# A minibinder against a Gracilibacillus glutaredoxin

This site on a glutaredoxin family protein from Gracilibacillus thailandensis posed a mixed chemical problem. Its loops offered backbone groups that need hydrogen-bond partners once buried, right beside hydrophobic side chains, with positive charges along one rim. A 92-residue minibinder had to accommodate all three. All structures and binding effects described here were computed, not measured in a laboratory.

Target sequence: MKGENVMKQVILYSSDHCIFCVKMKEWLKQNQISYIDKNLKKREYSQELKQYNAVGIPFILIIDNKTNDKKIVQGFQPDLVKKYLND

Starting binder sequence: MEEIEVEIKFDKKGNIDEDDLKRIHDKVYEKIGIPFDLNKLKKVIKKKSLVQLKDGTYMANQAFIVEDYVLPIYYKKLGKNRYKAIVYIIKQ

In silico complex, binder last:
């Protein structure tokens, strides 16, 4: 499990005012998935989300470090995160 | 802490009634003064995206975002397809 995290990068866009952002962080920790938290209190991260035409948070970006292929999970969907990490 | 409240209905497909969606859109726009795509809001307000909380109320599985605003959406069930939607308006 941990070796697969080196192959893929996980980025979470979040806010402290978002209960499902909190629940996503808890799920990632419980499953020992390393991630970068990009809290929207920093304007640069909000601007990054605008480039993805995002509608909401949590917003998860999963990047294959080998191919730079990107997968997006919109909203609290841990099964889809797990699927993309194992693909 | 600013908020708006709207009674809404979902249709058989789980989509919010268009007049209810417009009322939420207009009330949010009145508060924040920033135009946004009503169809993006529609993607957050889906019956299948509701998650029941421990207190028996419901929440959308994502918070809607408009520029620097984060808008979590809560619901109190009024009937089979009827809810009181509560949209919080939080500037980051």
């Amino acid at each position: 499990m941990k070796g697969e995290n080196v192959m893929k990068q996980v980025i979470l866009y979040s806010s402290d005012h978002c209960i499902f952002c909190v629940k996503m962080k808890e799920w990632l920790k419980q499953n020992q998935i390393s991630y970068i938290d990009k809290n929207l209190k920093k304007r640069e991260y909000s601007q990054e989300l605008k480039q993805y035409n995002a509608v909401g948070i949590p917003f998860i970006l999963i990047i294959d470090n080998k191919t730079n292929d990107k997968k997006i999970v919109q909203g609290f969907q841990p099964d889809l995160v797990k699927k993309y990490l194992n693909d | 802490m600013e908020e708006i409240e709207v009674e809404i209905k979902f249709d058989k497909k789980g989509n919010i009634d268009e007049d209810d969606l417009k009322r939420i859109h207009d009330k949010v726009y009145e508060k924040i003064g920033i135009p946004f795509d009503l169809n993006k809001l529609k993607k957050v307000i889906k019956k299948k995206s509701l998650v029941q909380l421990k207190d028996g109320t419901y929440m959308a599985n994502q918070a809607f975002i408009v520029e620097d605003y984060v808008l979590p959406i809560y619901y109190k069930k009024l009937g089979k397809n009827r809810y009181k939607a509560i949209v919080y308006i939080i500037k980051q």

In the starting model, binder N61, A63 and I65 paired their backbones with target F76, I57 and V55, respectively. Binder V51 and M59 lay against target F20, while binder E67 and D68 formed salt bridges with target K50 and R43. Each trial mutated the running best, initially the starting design, and was compared with it.

## The central strand and the charged rim

Trial 1 changed F to K at position 64 and R to K at position 82, and predicted affinity fell sharply. Binder F64, in the central strand, had only grazed target V55 and G56, and R82 had no steady contact. The variant could not be placed reliably on the target. A charge beside the paired backbone may have been costly, but neither mutation was tested alone.

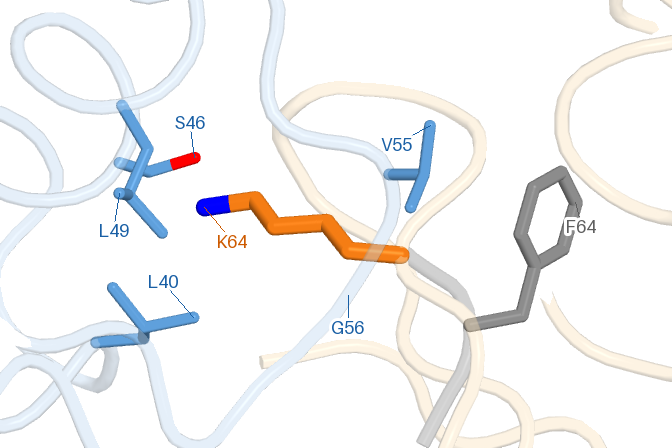
F to K at position 64, overlaid on the earlier pose near target V55 and G56, with the old side chain gray, the new one orange and target residues blue. Each close-up shows one of several predicted models, with close polar atoms joined by dashes; a bond that most other predictions lack is treated as absent in the text.

Trial 2, D to E at position 68, left predicted affinity essentially unchanged. The longer loop side chain lost the salt bridge to target R43. Elsewhere, binder K43 gained contact with target V55 and binder V70 left target S15. The bridge may have contributed little, as is common for exposed ion pairs. The mutation was not kept.

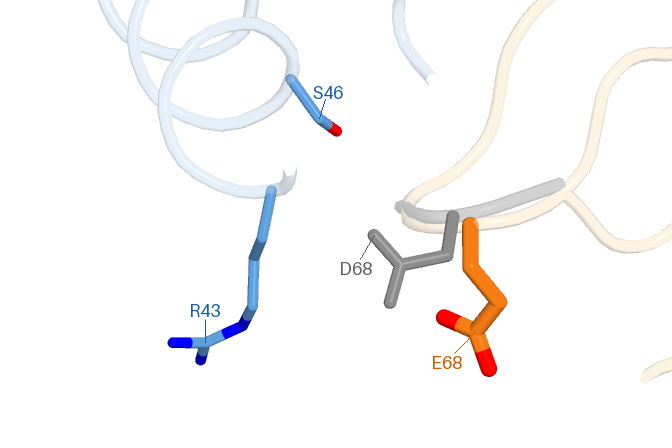
D to E at position 68, with target R43 and S46.

In trial 3, V to N at position 70 was strongly disfavored by the calculation. This strand valine had rested against target S15 and I57, whereas asparagine only brushed target S15 and H17. A polar amide was probably a poor cover for the hydrophobic I57.

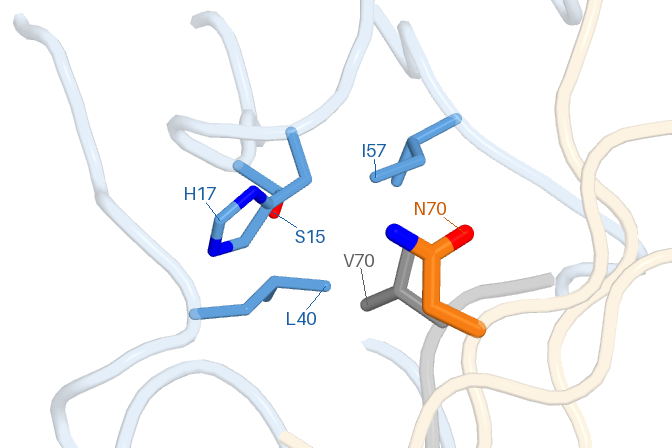
V to N at position 70, with target S15, H17 and I57.

Trial 4 combined K to Q at position 43 with I to L at position 65, and the modelled interface improved. In the binder's second helix, Q43 settled against target V55, which lysine had hardly reached. In the central strand, L65 kept the backbone bond to target V55 and the packing on G56 and I57, but exchanged target L49 for L40. Binder V70 lost its packing on target S15 and I57. Leucine branches farther from the backbone and may have fitted better, although either mutation could explain the gain. Both entered the running best.

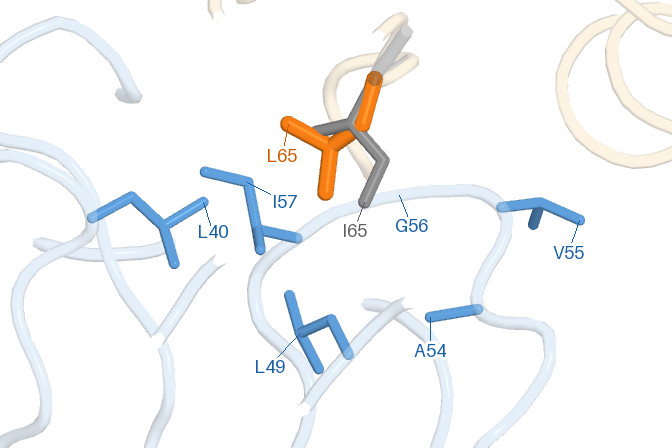
I to L at position 65, with target L40, L49, G56 and I57.

## The backbone pairing and its neighbors

Trial 5 introduced A to E at position 63, L to I at position 65 and E to L at position 67. The modelled interface deteriorated severely. Binder E63 kept its backbone bond but brought a carboxylate against target C18, I65 returned from target L40 to L49, and L67 could not form the salt bridge to target K50. Binder Q43 also left target V55, while V70 regained target I57. Burying one charge and removing another's partner were both plausible costs.

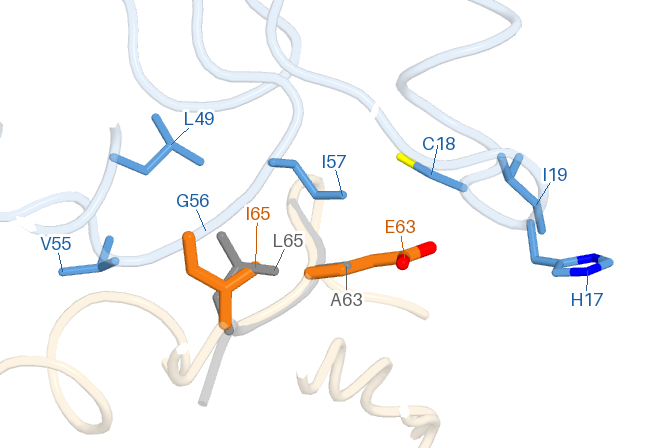
L to I at position 65 and A to E at position 63, with target C18, L49 and I57.

Trial 6 made Q to E at position 62, E to D at position 67 and Q to F at position 92, with a large fall in predicted affinity. Binder E62 added a hydrogen bond to target Q74, and D67 retained the bridge to target K50. At the binder's terminus, F92 lay on target L40 and S46, giving up glutamine's hydrogen bond to target S15 and its contact with K41. That loss may have mattered, as may the new charge at position 62.

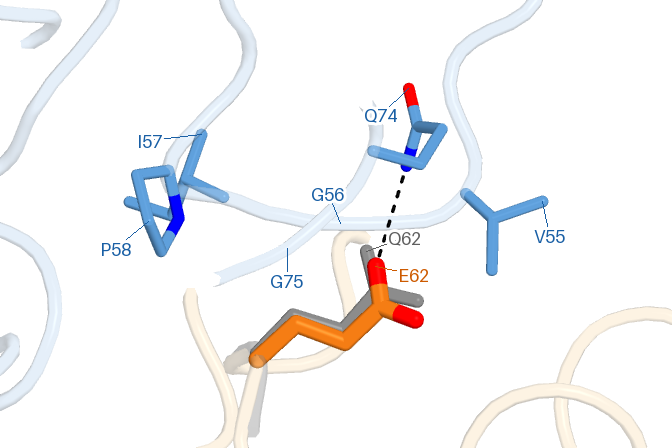
Q to E at position 62, with target Q74 and G75.

The mutations in trial 7 were K to E at position 40, A to I at position 63 and E to L at position 67. The calculation disfavored them heavily, and no dependable bound arrangement emerged. Binder K40 had hydrogen-bonded to target N53 and lain across V55, while E67 had paired with target K50. Replacing both while enlarging A63 disturbed too much to single out a cause.

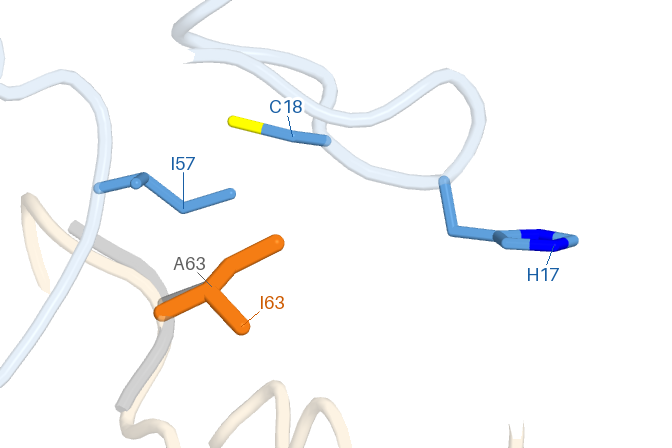
A to I at position 63, with target H17, C18 and I57.

Trial 8 changed V to L at position 51, L to R at position 65 and Y to F at position 74, and predicted affinity dropped steeply. The binding position again became uncertain. Binder V51 had touched target F20, and binder Y74 had skimmed target I19. Arginine was a plausible culprit because it put a charge where leucine had nestled among target L40, G56 and I57.

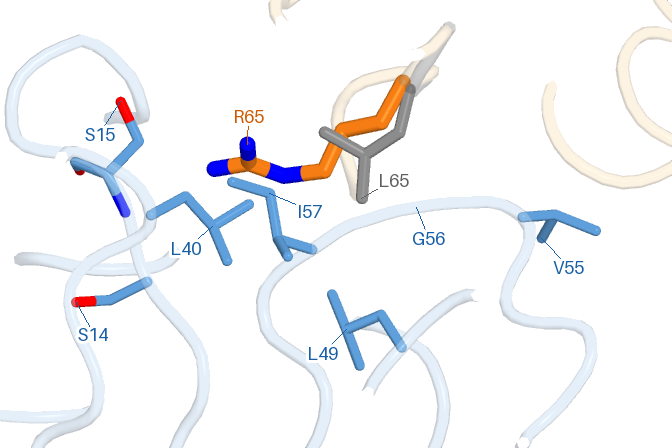
L to R at position 65, overlaid on the earlier pose with target L40, G56 and I57.

Trial 9 brought together K to N at position 13, Q to R at position 62 and F to L at position 64. The modelled interface deteriorated greatly. Position 13 stayed clear of the target. Binder R62 extended glutamine's contact with target G75 to V55 and Q74, hydrogen-bonding to the latter, and L64 replaced binder V44 against target V55. These added contacts did not explain the decline, though partly burying arginine could have been expensive.

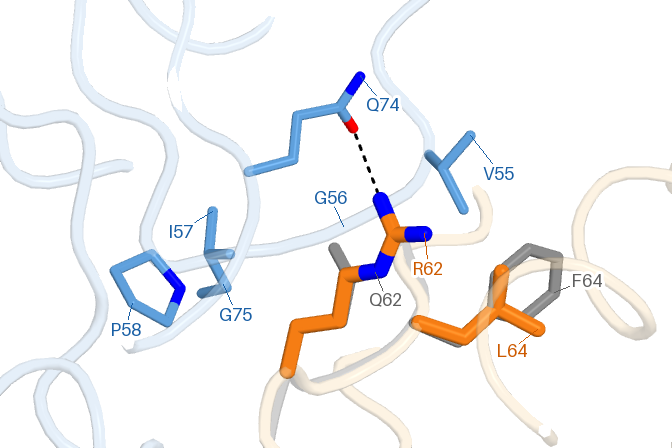
Q to R at position 62 and F to L at position 64, with target V55, Q74 and G75.

With L to F at position 65 in trial 10, predicted affinity fell. The ring lay against target L49, A54, V55 and G56, losing leucine's contacts with L40 and I57 and the backbone bond to V55. This single mutation suggested that an aromatic ring was too bulky to preserve the pairing.

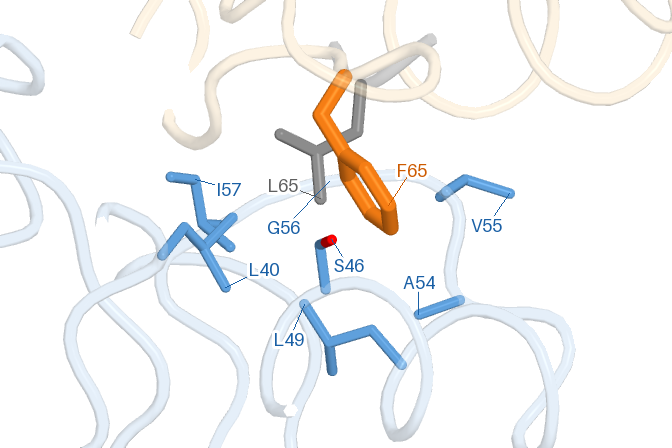
L to F at position 65, with target L40, L49, V55 and I57.

## Around target F20 and the adjoining loops

Trial 11 tested M to F at position 59, A to F at position 63 and Y to A at position 74, a combination the calculation disfavored. Binder F59 kept target F20 but lost I19, and binder A74 made no steady contact. F63 retained its backbone bond and spread over target H17, C18, I19 and F20. The broader coverage brought no net benefit, perhaps because of crowding or the loss at target I19.

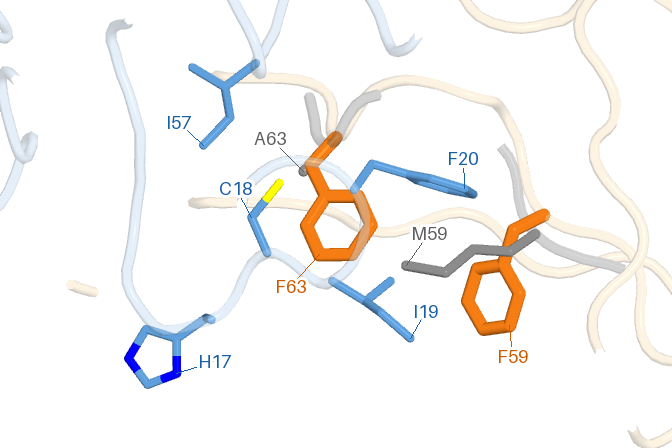
A to F at position 63 and M to F at position 59, with target H17, C18, I19 and F20.

In trial 12, N to T at position 61 made the modelled interface deteriorate. Threonine preserved the backbone bond to target F76 and added packing on F20, so lost contacts were not the explanation. Asparagine tolerates turn conformations that beta-branched residues resist, which may have mattered in this binder loop.

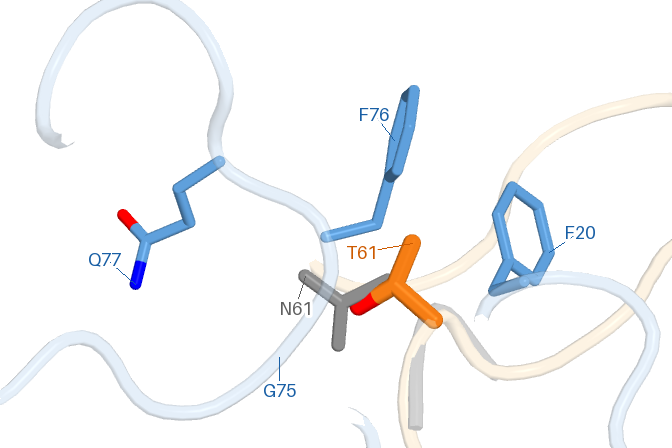
N to T at position 61, with target F20 and F76.

Trial 13 paired L to P at position 65 with A to Y at position 85, and predicted affinity fell a long way. Proline, which has no backbone NH, lost the hydrogen bond to target V55 and the packing on I57. Binder Q62 and A63 picked up nearby contacts, while position 85 remained off the interface. Broken strand pairing was the likeliest cause.

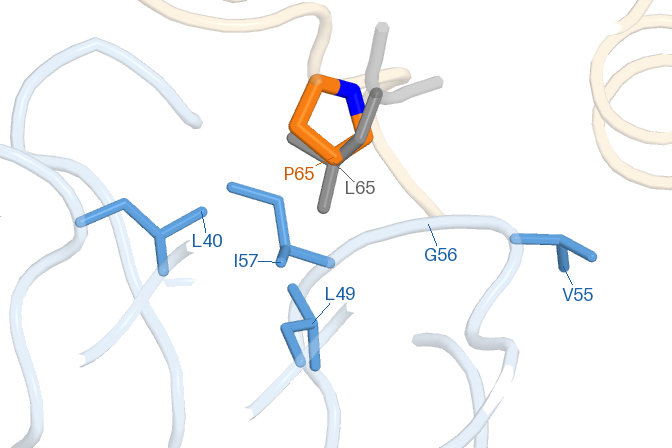
L to P at position 65, with target L40, V55 and I57.

Trial 14 changed M to E at position 59, L to I at position 65 and I to V at position 90, and was strongly disfavored by the calculation. Binder E59 still lay on target I19 and F20, now placing a charge on a hydrophobic surface, a likely penalty. I65 again traded target L40 for L49, and V90 maintained contact with target H17.

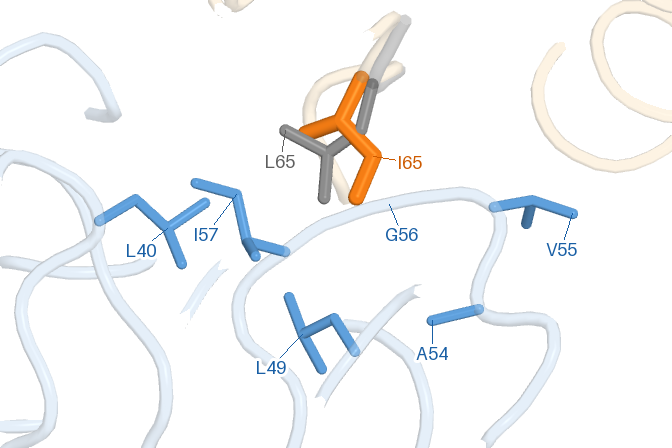
L to I at position 65, with target L40, L49 and V55.

Trial 15 was Q to M at position 62, and predicted affinity rose. Glutamine had touched target G75, whereas methionine lay on target G56 and Q74. Binder F64 also took over from V44 against target V55. A flexible, uncharged side chain probably covered this shallow surface with less cost in shedding water than glutamine, glutamate or arginine. M62 joined the running best.

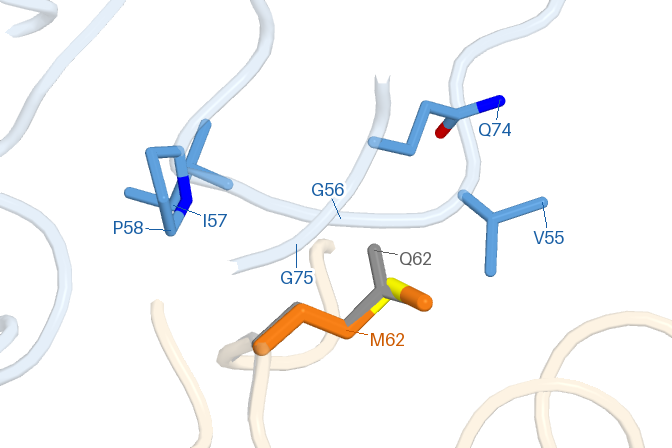
Q to M at position 62, with target G56, Q74 and G75.

After N to V at position 61 in trial 16, the modelled interface deteriorated sharply. Like threonine, valine kept the backbone bond to target F76 and reached F20. The repeated pattern supported the inference that this loop tolerated beta branching poorly.

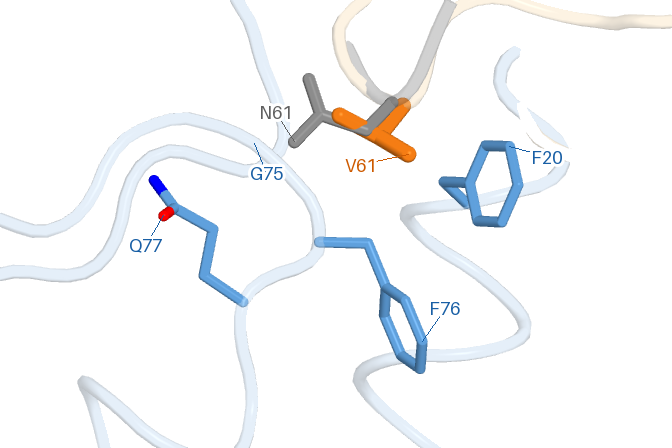
N to V at position 61, with target F20 and F76.

Trial 17 combined A to I at position 63 and L to S at position 65, producing a large fall in predicted affinity. Both backbone bonds survived, and binder I63 touched target C18. Serine, however, gave up the packing on target L40, G56 and I57. Backbone pairing apparently could not offset the emptied hydrophobic site, crowding at position 63, or both.

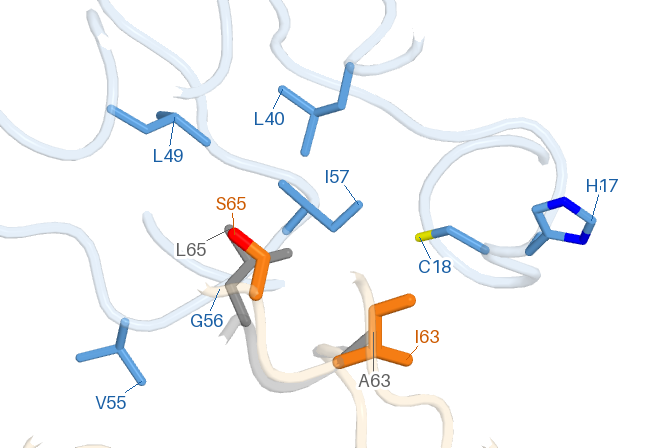
L to S at position 65 and A to I at position 63, with target C18, L40 and I57.

## The periphery

Trial 18, L to Y at position 78, left the modelled interface about as good as before. Neither side chain in this binder loop made steady contact with the target, although binder Q92 gained contact with target K41. The mutation was not carried forward.

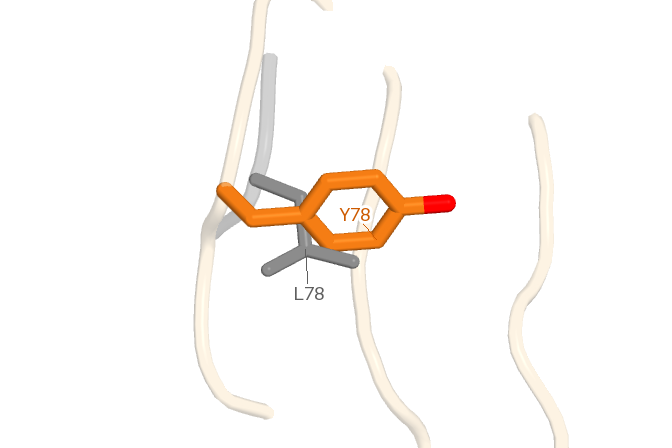
L to Y at position 78, with no target residue close enough to draw.

Trial 19 made E to H at position 3, L to I at position 38 and Y to E at position 74, and was favored by the calculation. None of the new residues steadily touched the target, though binder Y74 had grazed target I19. Binder L53 gained target F20, Q92 gained target K41, and M59 lost target I19. The benefit seemed indirect and could not be assigned to one mutation. All three were kept.

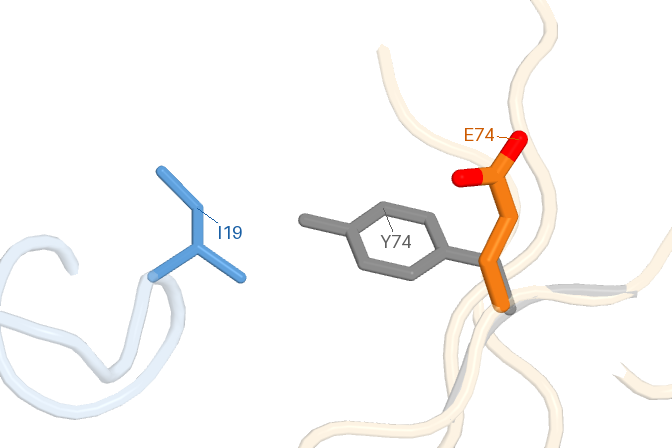
Y to E at position 74, with target I19.

## What this target wants from a binder

The design from trial 19 was the overall best, with a confidently modelled interface and much higher predicted affinity than the start. It carried binder H3, I38, Q43, M62, L65 and E74.

Final binder sequence: MEHIEVEIKFDKKGNIDEDDLKRIHDKVYEKIGIPFDINKLKQVIKKKSLVQLKDGTYMANMAFLVEDYVLPIEYKKLGKNRYKAIVYIIKQ

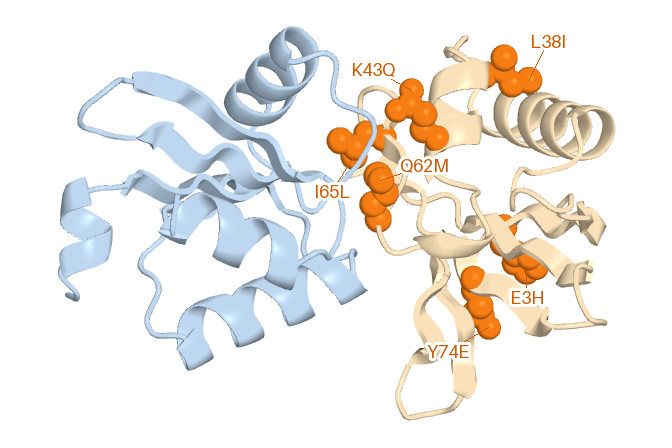
The final complex, with the target pale blue, the binder pale orange and side chains that differ from the start as orange spheres.

The predictions favored backbone pairing from binder positions 61, 63 and 65 to target F76, I57 and V55. Along that stretch they favored asparagine at 61, methionine at 62, a small alanine at 63 and leucine at 65, reaching target L40 and I57. Methionine had the support of a single mutation, while the case for alanine rested on combined ones.

Around this core, the favored design covered target F20 with hydrophobic residues at 51, 53 and 59, target V55 with K40, Q43 and F64, and target H17 with I90. It kept polar links from binder K40, E67 and Q92 to target N53, K50 and S15. The salt bridge from binder D68 appeared dispensable.

The calculation disfavored threonine or valine at 61, phenylalanine at 65 and asparagine at 70. Combined mutations also argued against new charges at 59 and 62 through 65, and against proline or serine at 65. Extra contacts alone were a poor guide to predicted affinity.